Client: An asparagine flanked by threonines marks the site on our target, the guanosine-3',5'-bis(diphosphate) 3'-pyrophosphohydrolase MESH1.

The target sequence: MSSDAALILEAANFAAEKHKQQRRKDPEKTPYINHPLGVARILSHEGGITDTAVLQAALLHDTVEDTNTTFEEIELHFGQDVRNIVEEVTDDKTLPKMERKRLQMEHAPHCSQKAKLVKLADKLYNLRDLKRCTPEGWSEQRVQEYFQWASEVVKGLRGTNSILEGKLDHMFMDQGIAV

The starting 66-residue minibinder: QSKEEEFREVAEMSREYLKRPEELGFDEDDVEVMELYIRILERYEKTGDRGDFERLERFAKRIKGL

Co-folded model of the target and the binder:
Amino acid sequence: MSSDAALILEAANFAAEKHKQQRRKDPEKTPYINHPLGVARILSHEGGITDTAVLQAALLHDTVEDTNTTFEEIELHFGQDVRNIVEEVTDDKTLPKMERKRLQMEHAPHCSQKAKLVKLADKLYNLRDLKRCTPEGWSEQRVQEYFQWASEVVKGLRGTNSILEGKLDHMFMDQGIAV
Amino acid sequence: QSKEEEFREVAEMSREYLKRPEELGFDEDDVEVMELYIRILERYEKTGDRGDFERLERFAKRIKGL
């Protein structure tokens, strides 16, 4: 029997290995693993989430989307609950970017509560990261469009975690977006 | 032509595109898709995993449509 801490570390180690050569798009080229770690930390530290499947899914949420990891591999190592959450939060990169963004808005109200938690934390992390350091090649207009799109996705996630939703609302209002 | 040969040809095409993607009109998402495809092919060639084969078919179709 593994402790909750051991389960979390196992997912973090797996994600770190899968993302080891991947970098964020900021000018500093931050190691990508900082993102899933930060998303999981938002859930635990700010959102009060203790569910290990949710925290493991947050750590793993970009492994299938961005690496050669498969959902079967996730299920083998972390079980069906974690696999199902990761699957719900993974975009299909064989589709064009604009279609993937449209589908996020369409699907947000219909995904599980556990997936909604991961999506809220992911949006909060990314919006904070945009305010900290704009990605290479992004204009102010592109940043504004990202905030607007994120606000539409978050509308479908309402009713899930009032603390994270409140933090997102403050960021949207600071960016001039009506909530 | 076998599917494996097709996959390798798409990977070579992707490597050529990745040399100067902006000159060819590819955005950062196109670049990420092509880089991911190459990583999936590398794993498939070592393992023969059926799931990787199916992912390669779908990605190759997208890349050929670029």
């Amino acid at each position: 029997m593994s402790s909750d801490a051991a389960l979390i570390l196992e997912a973090a180690n797996f994600a770190a290995e899968k993302h080891k050569q991947q970098r964020r798009k900021d000018p500093e080229k931050t190691p990508y693993i900082n993102h899933p770690l930060g998303v999981a930390r938002i859930l635990s530290h700010e959102g009060g989430i203790t569910d290990t499947a949710v925290l493991q899914a947050a750590l793993l949420h970009d492994t299938v989307e961005d690496t050669n990891t498969t959902f079967e591999e996730i299920e083998l190592h972390f079980g069906q609950d974690v696999r199902n959450i990761v699957e719900e939060v993974t975009d299909d990169k064989t589709l064009p970017k604009m279609e993937r963004k449209r589908l996020q808005m369409e699907h947000a109200p219909h995904c599980s509560q556990k997936a909604k938690l991961v999506k809220l934390a992911d949006k909060l992390y990314n919006l904070r990261d945009l305010k900290r350091c704009t990605p290479e090649g992004w204009s102010e207009q592109r940043v504004q469009e990202y905030f607007q799109w994120a606000s539409e996705v978050v509308k479908g996630l309402r009713g899930t975690n009032s603390i994270l939703e409140g933090k997102l609302d403050h960021m949207f209002m600071d960016q001039g977006i009506a909530v | 032509q076998s599917k494996e040969e097709e996959f390798r040809e798409v990977a070579e095409m992707s490597r050529e595109y990745l040399k100067r993607p902006e000159e060819l009109g590819f955005d950062e998402d196109d670049v990420e898709v092509m880089e991911l495809y190459i990583r999936i092919l590398e794993r498939y060639e070592k393992t023969g995993d059926r799931g990787d084969f199916e992912r390669l078919e779908r990605f190759a179709k997208r890349i050929k449509g670029l």

How are variants judged?

Consultant: Each is compared with the baseline, the best design so far. All structures and binding effects come from computer modelling, not measurement. Substituted residues are always the binder's, and their contact partners the target's.

Client: What does R55I do? Arg55, on helix 3, hydrogen-bonds to the target backbone at Val64 and Thr69.

Consultant: It is predicted to impair binding severely, leaving no reliable bound arrangement. Isoleucine's side chain cannot donate hydrogen bonds, which likely explains the loss.

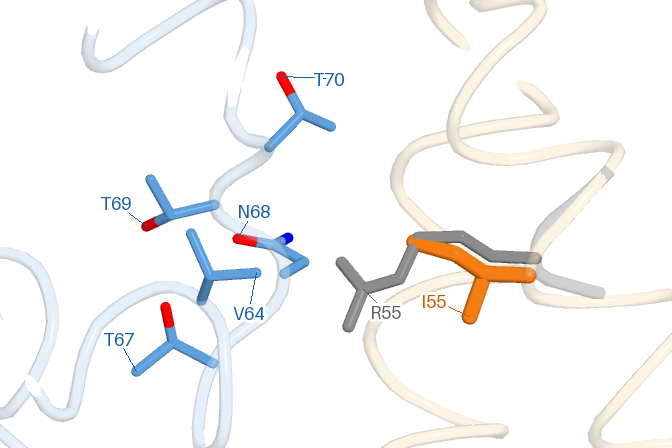
R55I overlaid on the baseline pose near target Val64 and Thr69, with the old side chain gray, the new one orange and target residues blue. These views use one predicted model apiece and draw its polar contacts as dashes; the text goes by what most predictions agree on, which may be fewer bonds.

Client: And R62Q? Arg62, also on helix 3, bonds to the backbone of Lys93 and Leu95 and rests against Thr94, near the target's like-charged Arg100.

Consultant: Predicted binding is greatly impaired, and the binder's placement becomes uncertain. Glutamine removes the repulsion but may be too short to keep those bonds.

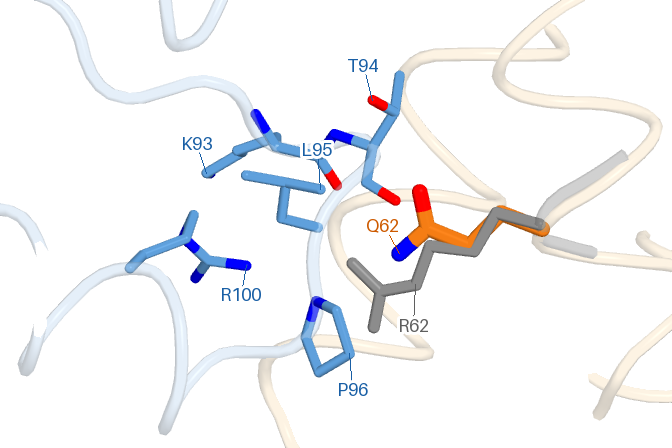
R62Q overlaid on the baseline pose near target Lys93, Thr94 and Leu95.

Client: What about E32N/R43G/R62M? Besides Arg62, it replaces two helix 2 residues: Glu32, salt-bridged to Lys25 and Lys93, and Arg43, which pairs with Glu73 and bonds to Asn68's backbone.

Consultant: Together they are predicted to impair binding sharply. No convincing complex emerges, perhaps because several polar links vanish at once.

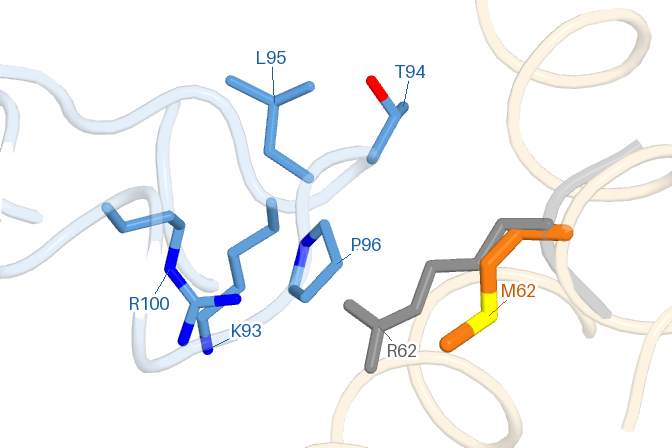
R62M overlaid on the baseline pose near target Lys93, Thr94 and Arg100.

Client: How does V33L/R43W/R58I fare? Arg43 changes alongside Val33, which grazes Lys93, and Arg58, which pairs with Asp92 and hydrogen-bonds to Thr94.

Consultant: A large impairment is predicted, with no settled pose. Hydrophobic replacements probably cannot supply the arginines' polar contacts, though individual effects are unresolved.

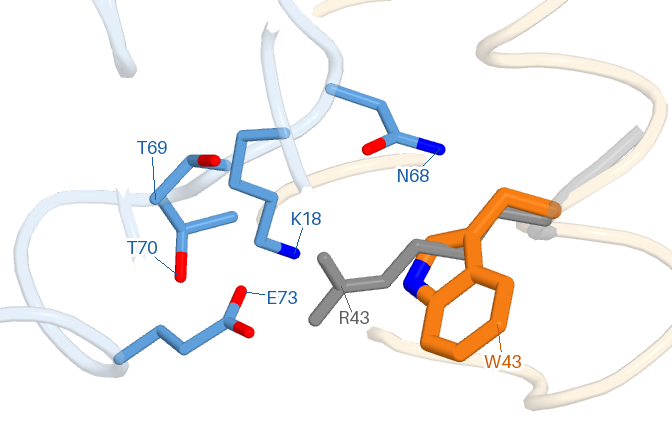
R43W overlaid on the baseline pose near target Asn68 and Glu73.

Client: Arg39, on helix 2, only brushes Lys18, Asp66, Thr67 and Asn68. What happens with R39N?

Consultant: It is predicted to improve binding and becomes the baseline. Asn39 merely grazes Asn68, so contacts explain little; shedding a long, positive side chain near target Lys18 may help.

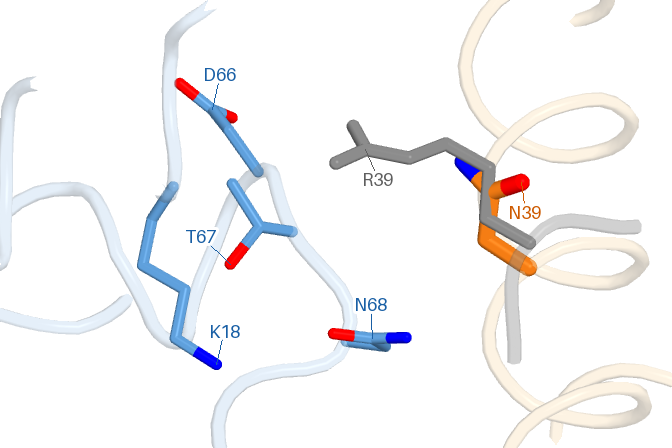
R39N beside target Lys18, Asp66, Thr67 and Asn68.

Client: And L36D/D49H? Leu36, on helix 2, lies against Thr67, while loop residue Asp49 skims Thr70.

Consultant: This pair is predicted to impair binding heavily, and no dependable pose remains. Burying a charge where leucine sat is a plausible cause, but His49 could contribute.

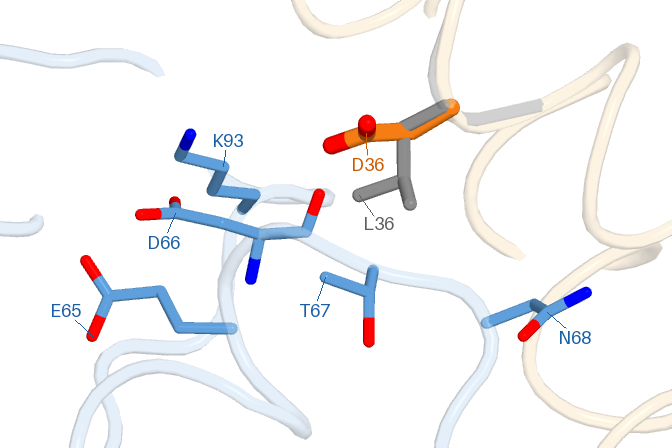
L36D overlaid on the baseline pose near target Asp66 and Thr67.

Client: What of N39G/R43N? Asn39 lightly touches Asn68, while Arg43 engages Asn68 and Glu73, close to the target's positive Lys18.

Consultant: Modelled binding is impaired. Gly39 grazes Asn68 and Asn43 rests on it, without the salt bridge or backbone bond. Those losses, with nothing gained in exchange, may matter, as may glycine's weak helix preference.

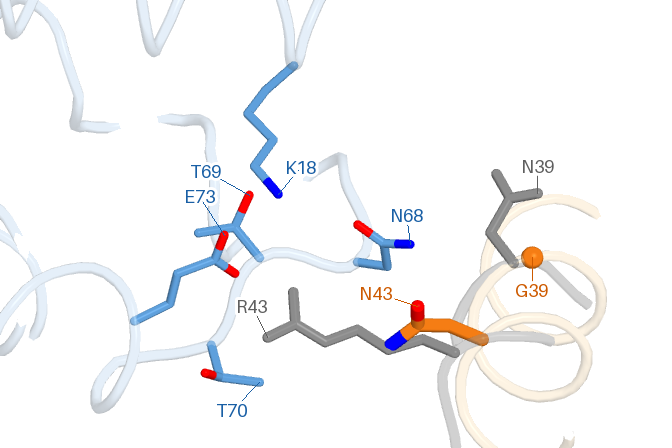
N39G/R43N beside target Lys18, Asn68 and Glu73.

Client: How about R43G/D49S/D52L? Along with Arg43 and Asp49, it replaces helix 3's Asp52, which scarcely reaches Asn68 and Thr70.

Consultant: The prediction is greatly impaired binding. Without a trustworthy pose, contacts cannot tell us which substitution is responsible.

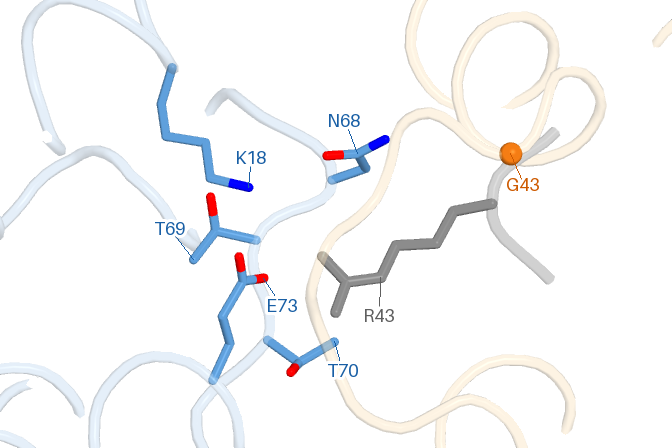
R43G overlaid on the baseline pose near target Asn68 and Glu73.

Client: And D49S/G51E? Asp49 skims Thr70, and Gly51, on helix 3, has no lasting contact.

Consultant: These are predicted to improve binding, and both carry forward. Ser49 makes no steady contact, but Glu51 lies against Thr70 and Glu72 and bonds to the backbone of Phe71 and Glu72. Carboxylates suit exposed backbone amides at a helix's start, which may outweigh repulsion from Glu72.

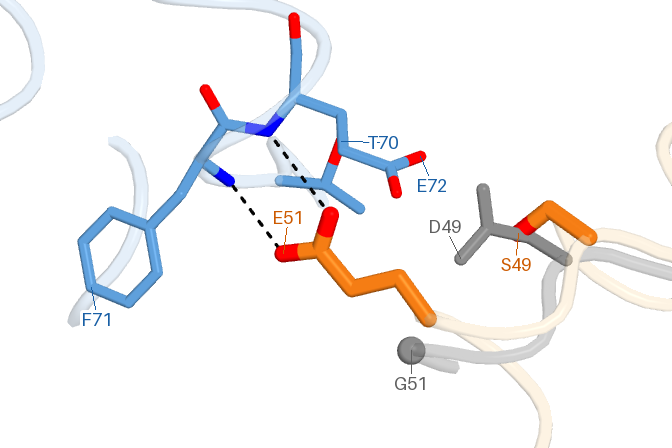
D49S/G51E beside target Thr70, Phe71 and Glu72.

Client: What does R43G/D52L/K61E do? Arg43 still holds Asn68 and Glu73, Asp52 brushes Asn68 and Thr70, and Lys61 has no steady partner.

Consultant: Predicted binding improves, making this the baseline. Leu52 nestles against Asn68 and Thr70, Gly43 grazes Asn68, and Glu61 stays free. Binder Asn39 gains a hydrogen bond to Asn68, and binder Leu36 reaches Asp66. The added contacts may offset losing arginine. R43G and D52L also appeared in a much poorer variant, so context seems important.

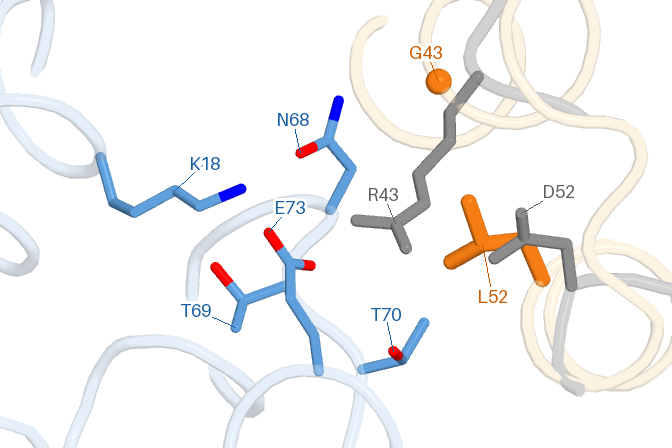
R43G/D52L beside target Asn68, Thr70 and Glu73.

Client: What follows from L52V/F53M? Leu52 covers Asn68 and Thr70, while Phe53 lacks a regular target contact.

Consultant: It is predicted to impair binding substantially. Val52 hardly reaches Thr70, Met53 stays off the target, and binder Asn39 loses its hold on Asn68. Valine is probably too short, though replacing phenylalanine might also disturb the binder's fold.

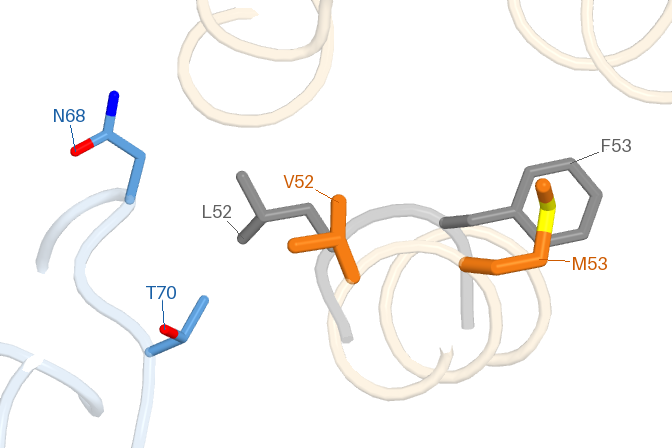
L52V/F53M beside target Asn68 and Thr70.

Client: And R58Q alone? In this baseline, Arg58 simply leans on Thr94.

Consultant: Expected binding is severely impaired, with no clear placement. That modest contact hardly explains it; arginine's charge near target Asp92, its partner in the starting design, may matter.

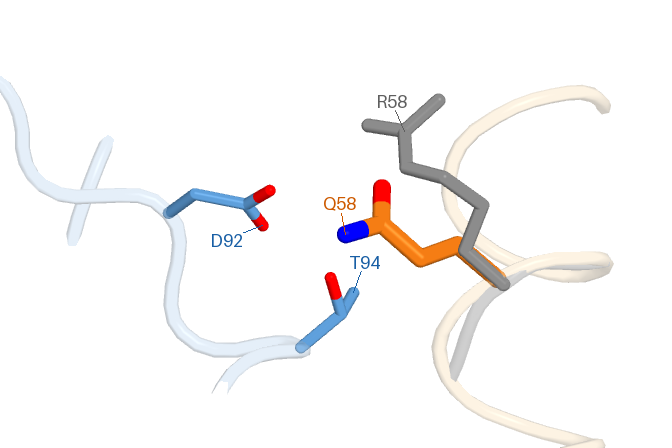
R58Q overlaid on the baseline pose near target Asp92 and Thr94.

Client: What about E28L/L52F? Glu28, on helix 2, currently pairs with Arg142, and Leu52 meets Asn68 and Thr70.

Consultant: Predicted binding is essentially unchanged, so the baseline stays. Leu28 rests on Lys25 and Phe52 spans Asn68, Thr69 and Thr70, but the salt bridge goes, and binder Asn39 and Ile40 lose contacts with Asn68. Gains and losses may cancel.

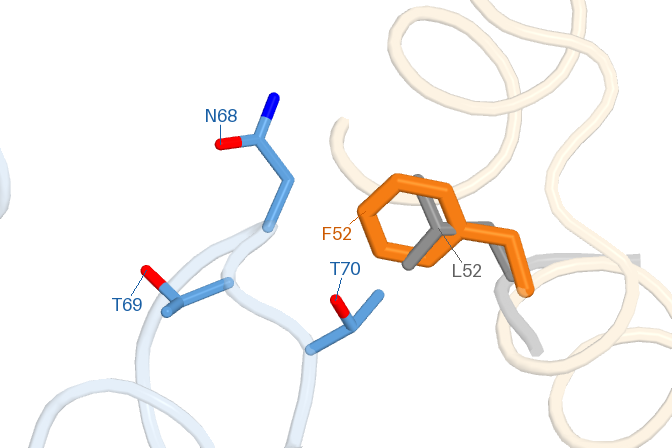
L52F beside target Asn68, Thr69 and Thr70.

Client: How does V33Y/R55H compare? Val33 grazes Lys93, and Arg55 now bonds to the backbone of Val64, Thr67 and Thr69.

Consultant: The variant is predicted to impair binding. Tyr33 settles against Lys93 and Thr94, but His55 only brushes Thr94, and binder Arg62 loses contacts with Lys93 and Thr94. Histidine likely lacks arginine's reach, while tyrosine may crowd Arg62.

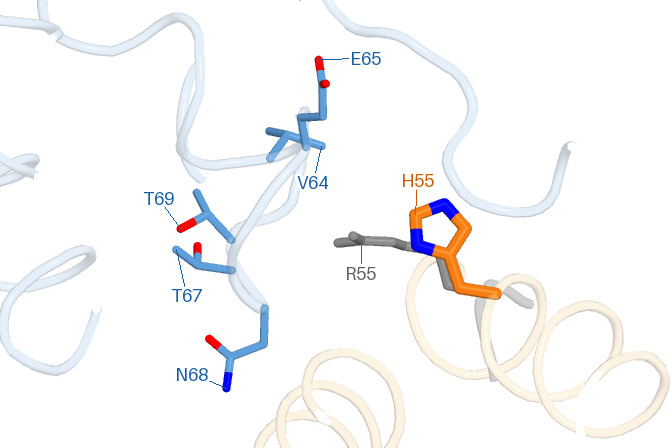
R55H beside target Val64, Thr67 and Thr69.

Client: And N39Q/G43E? Asn39 hydrogen-bonds to Asn68, which Gly43 hardly touches.

Consultant: Improved binding is predicted, and both are kept. Gln39 lies against Thr67 and Asn68 and bonds to the latter's backbone, while Glu43 also rests on Asn68. Binder Leu36 lets go of Asp66, and Leu52 of Asn68. Longer, helix-favoring side chains may fit this loop better.

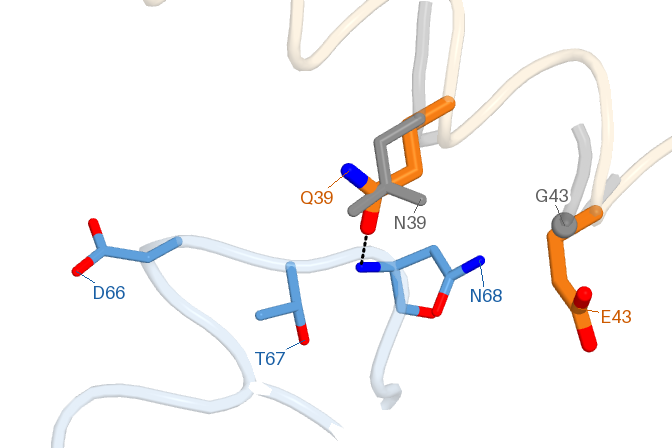
N39Q/G43E beside target Asp66, Thr67 and Asn68.

Client: What does D29Y do? Asp29, on helix 2, sits against Lys97 and forms a salt bridge with Arg100.

Consultant: It is predicted to impair binding drastically, and no credible pose survives. A bulky, neutral ring probably suits this positive patch poorly.

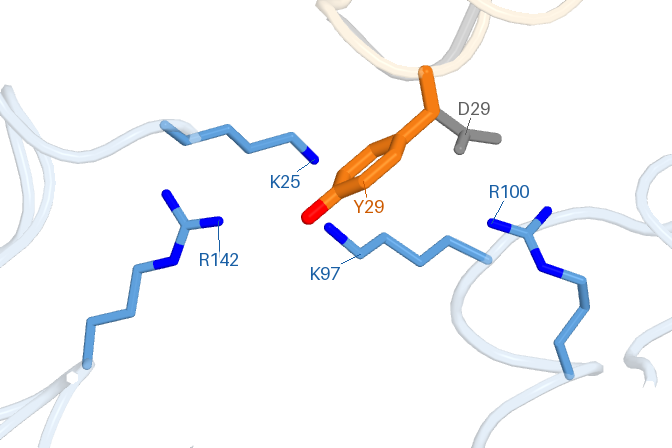
D29Y overlaid on the baseline pose near target Lys97 and Arg100.

Client: Which design ranks best overall?

Consultant: The one carrying R39Q/R43E/D49S/G51E/D52L/K61E relative to the start. It is predicted to bind far better, with a confidently modelled interface.

Its sequence: QSKEEEFREVAEMSREYLKRPEELGFDEDDVEVMELYIQILEEYEKTGSRELFERLERFAERIKGL

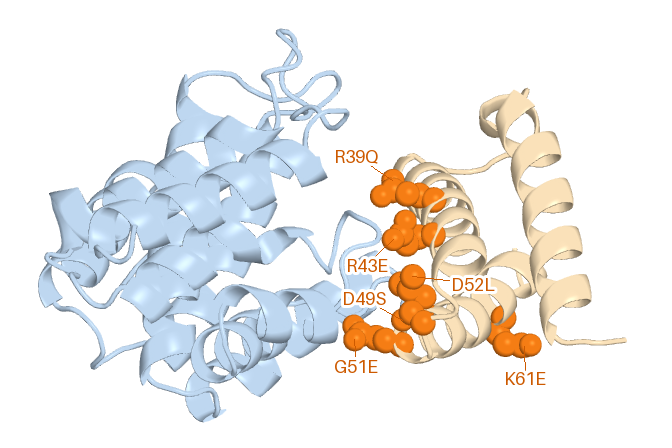
The final complex, with the target pale blue, the binder pale orange and side chains differing from the start as orange spheres.

Client: So what does this target want from a binder?

Consultant: The predictions favor arginines at binder positions 55, 58 and 62: the outer two bond to target loop backbone, and the middle one meets Asp92 and Thr94. They also favor a small acid at 29, facing target Arg100. Binder Glu28 and Glu32 pair with target lysines and Leu36 covers Thr67, though no variant isolates these three.

Around target Asn68 to Glu72, the favored combination is a neutral amide at binder position 39, a backbone-bonding glutamate at 51 and a sizeable hydrophobic residue at 52. Position 43 depends on context, with glutamate in the best design. Avoid shortening the three arginines or putting a ring at 29, and be wary of charge at 36 or valine at 52.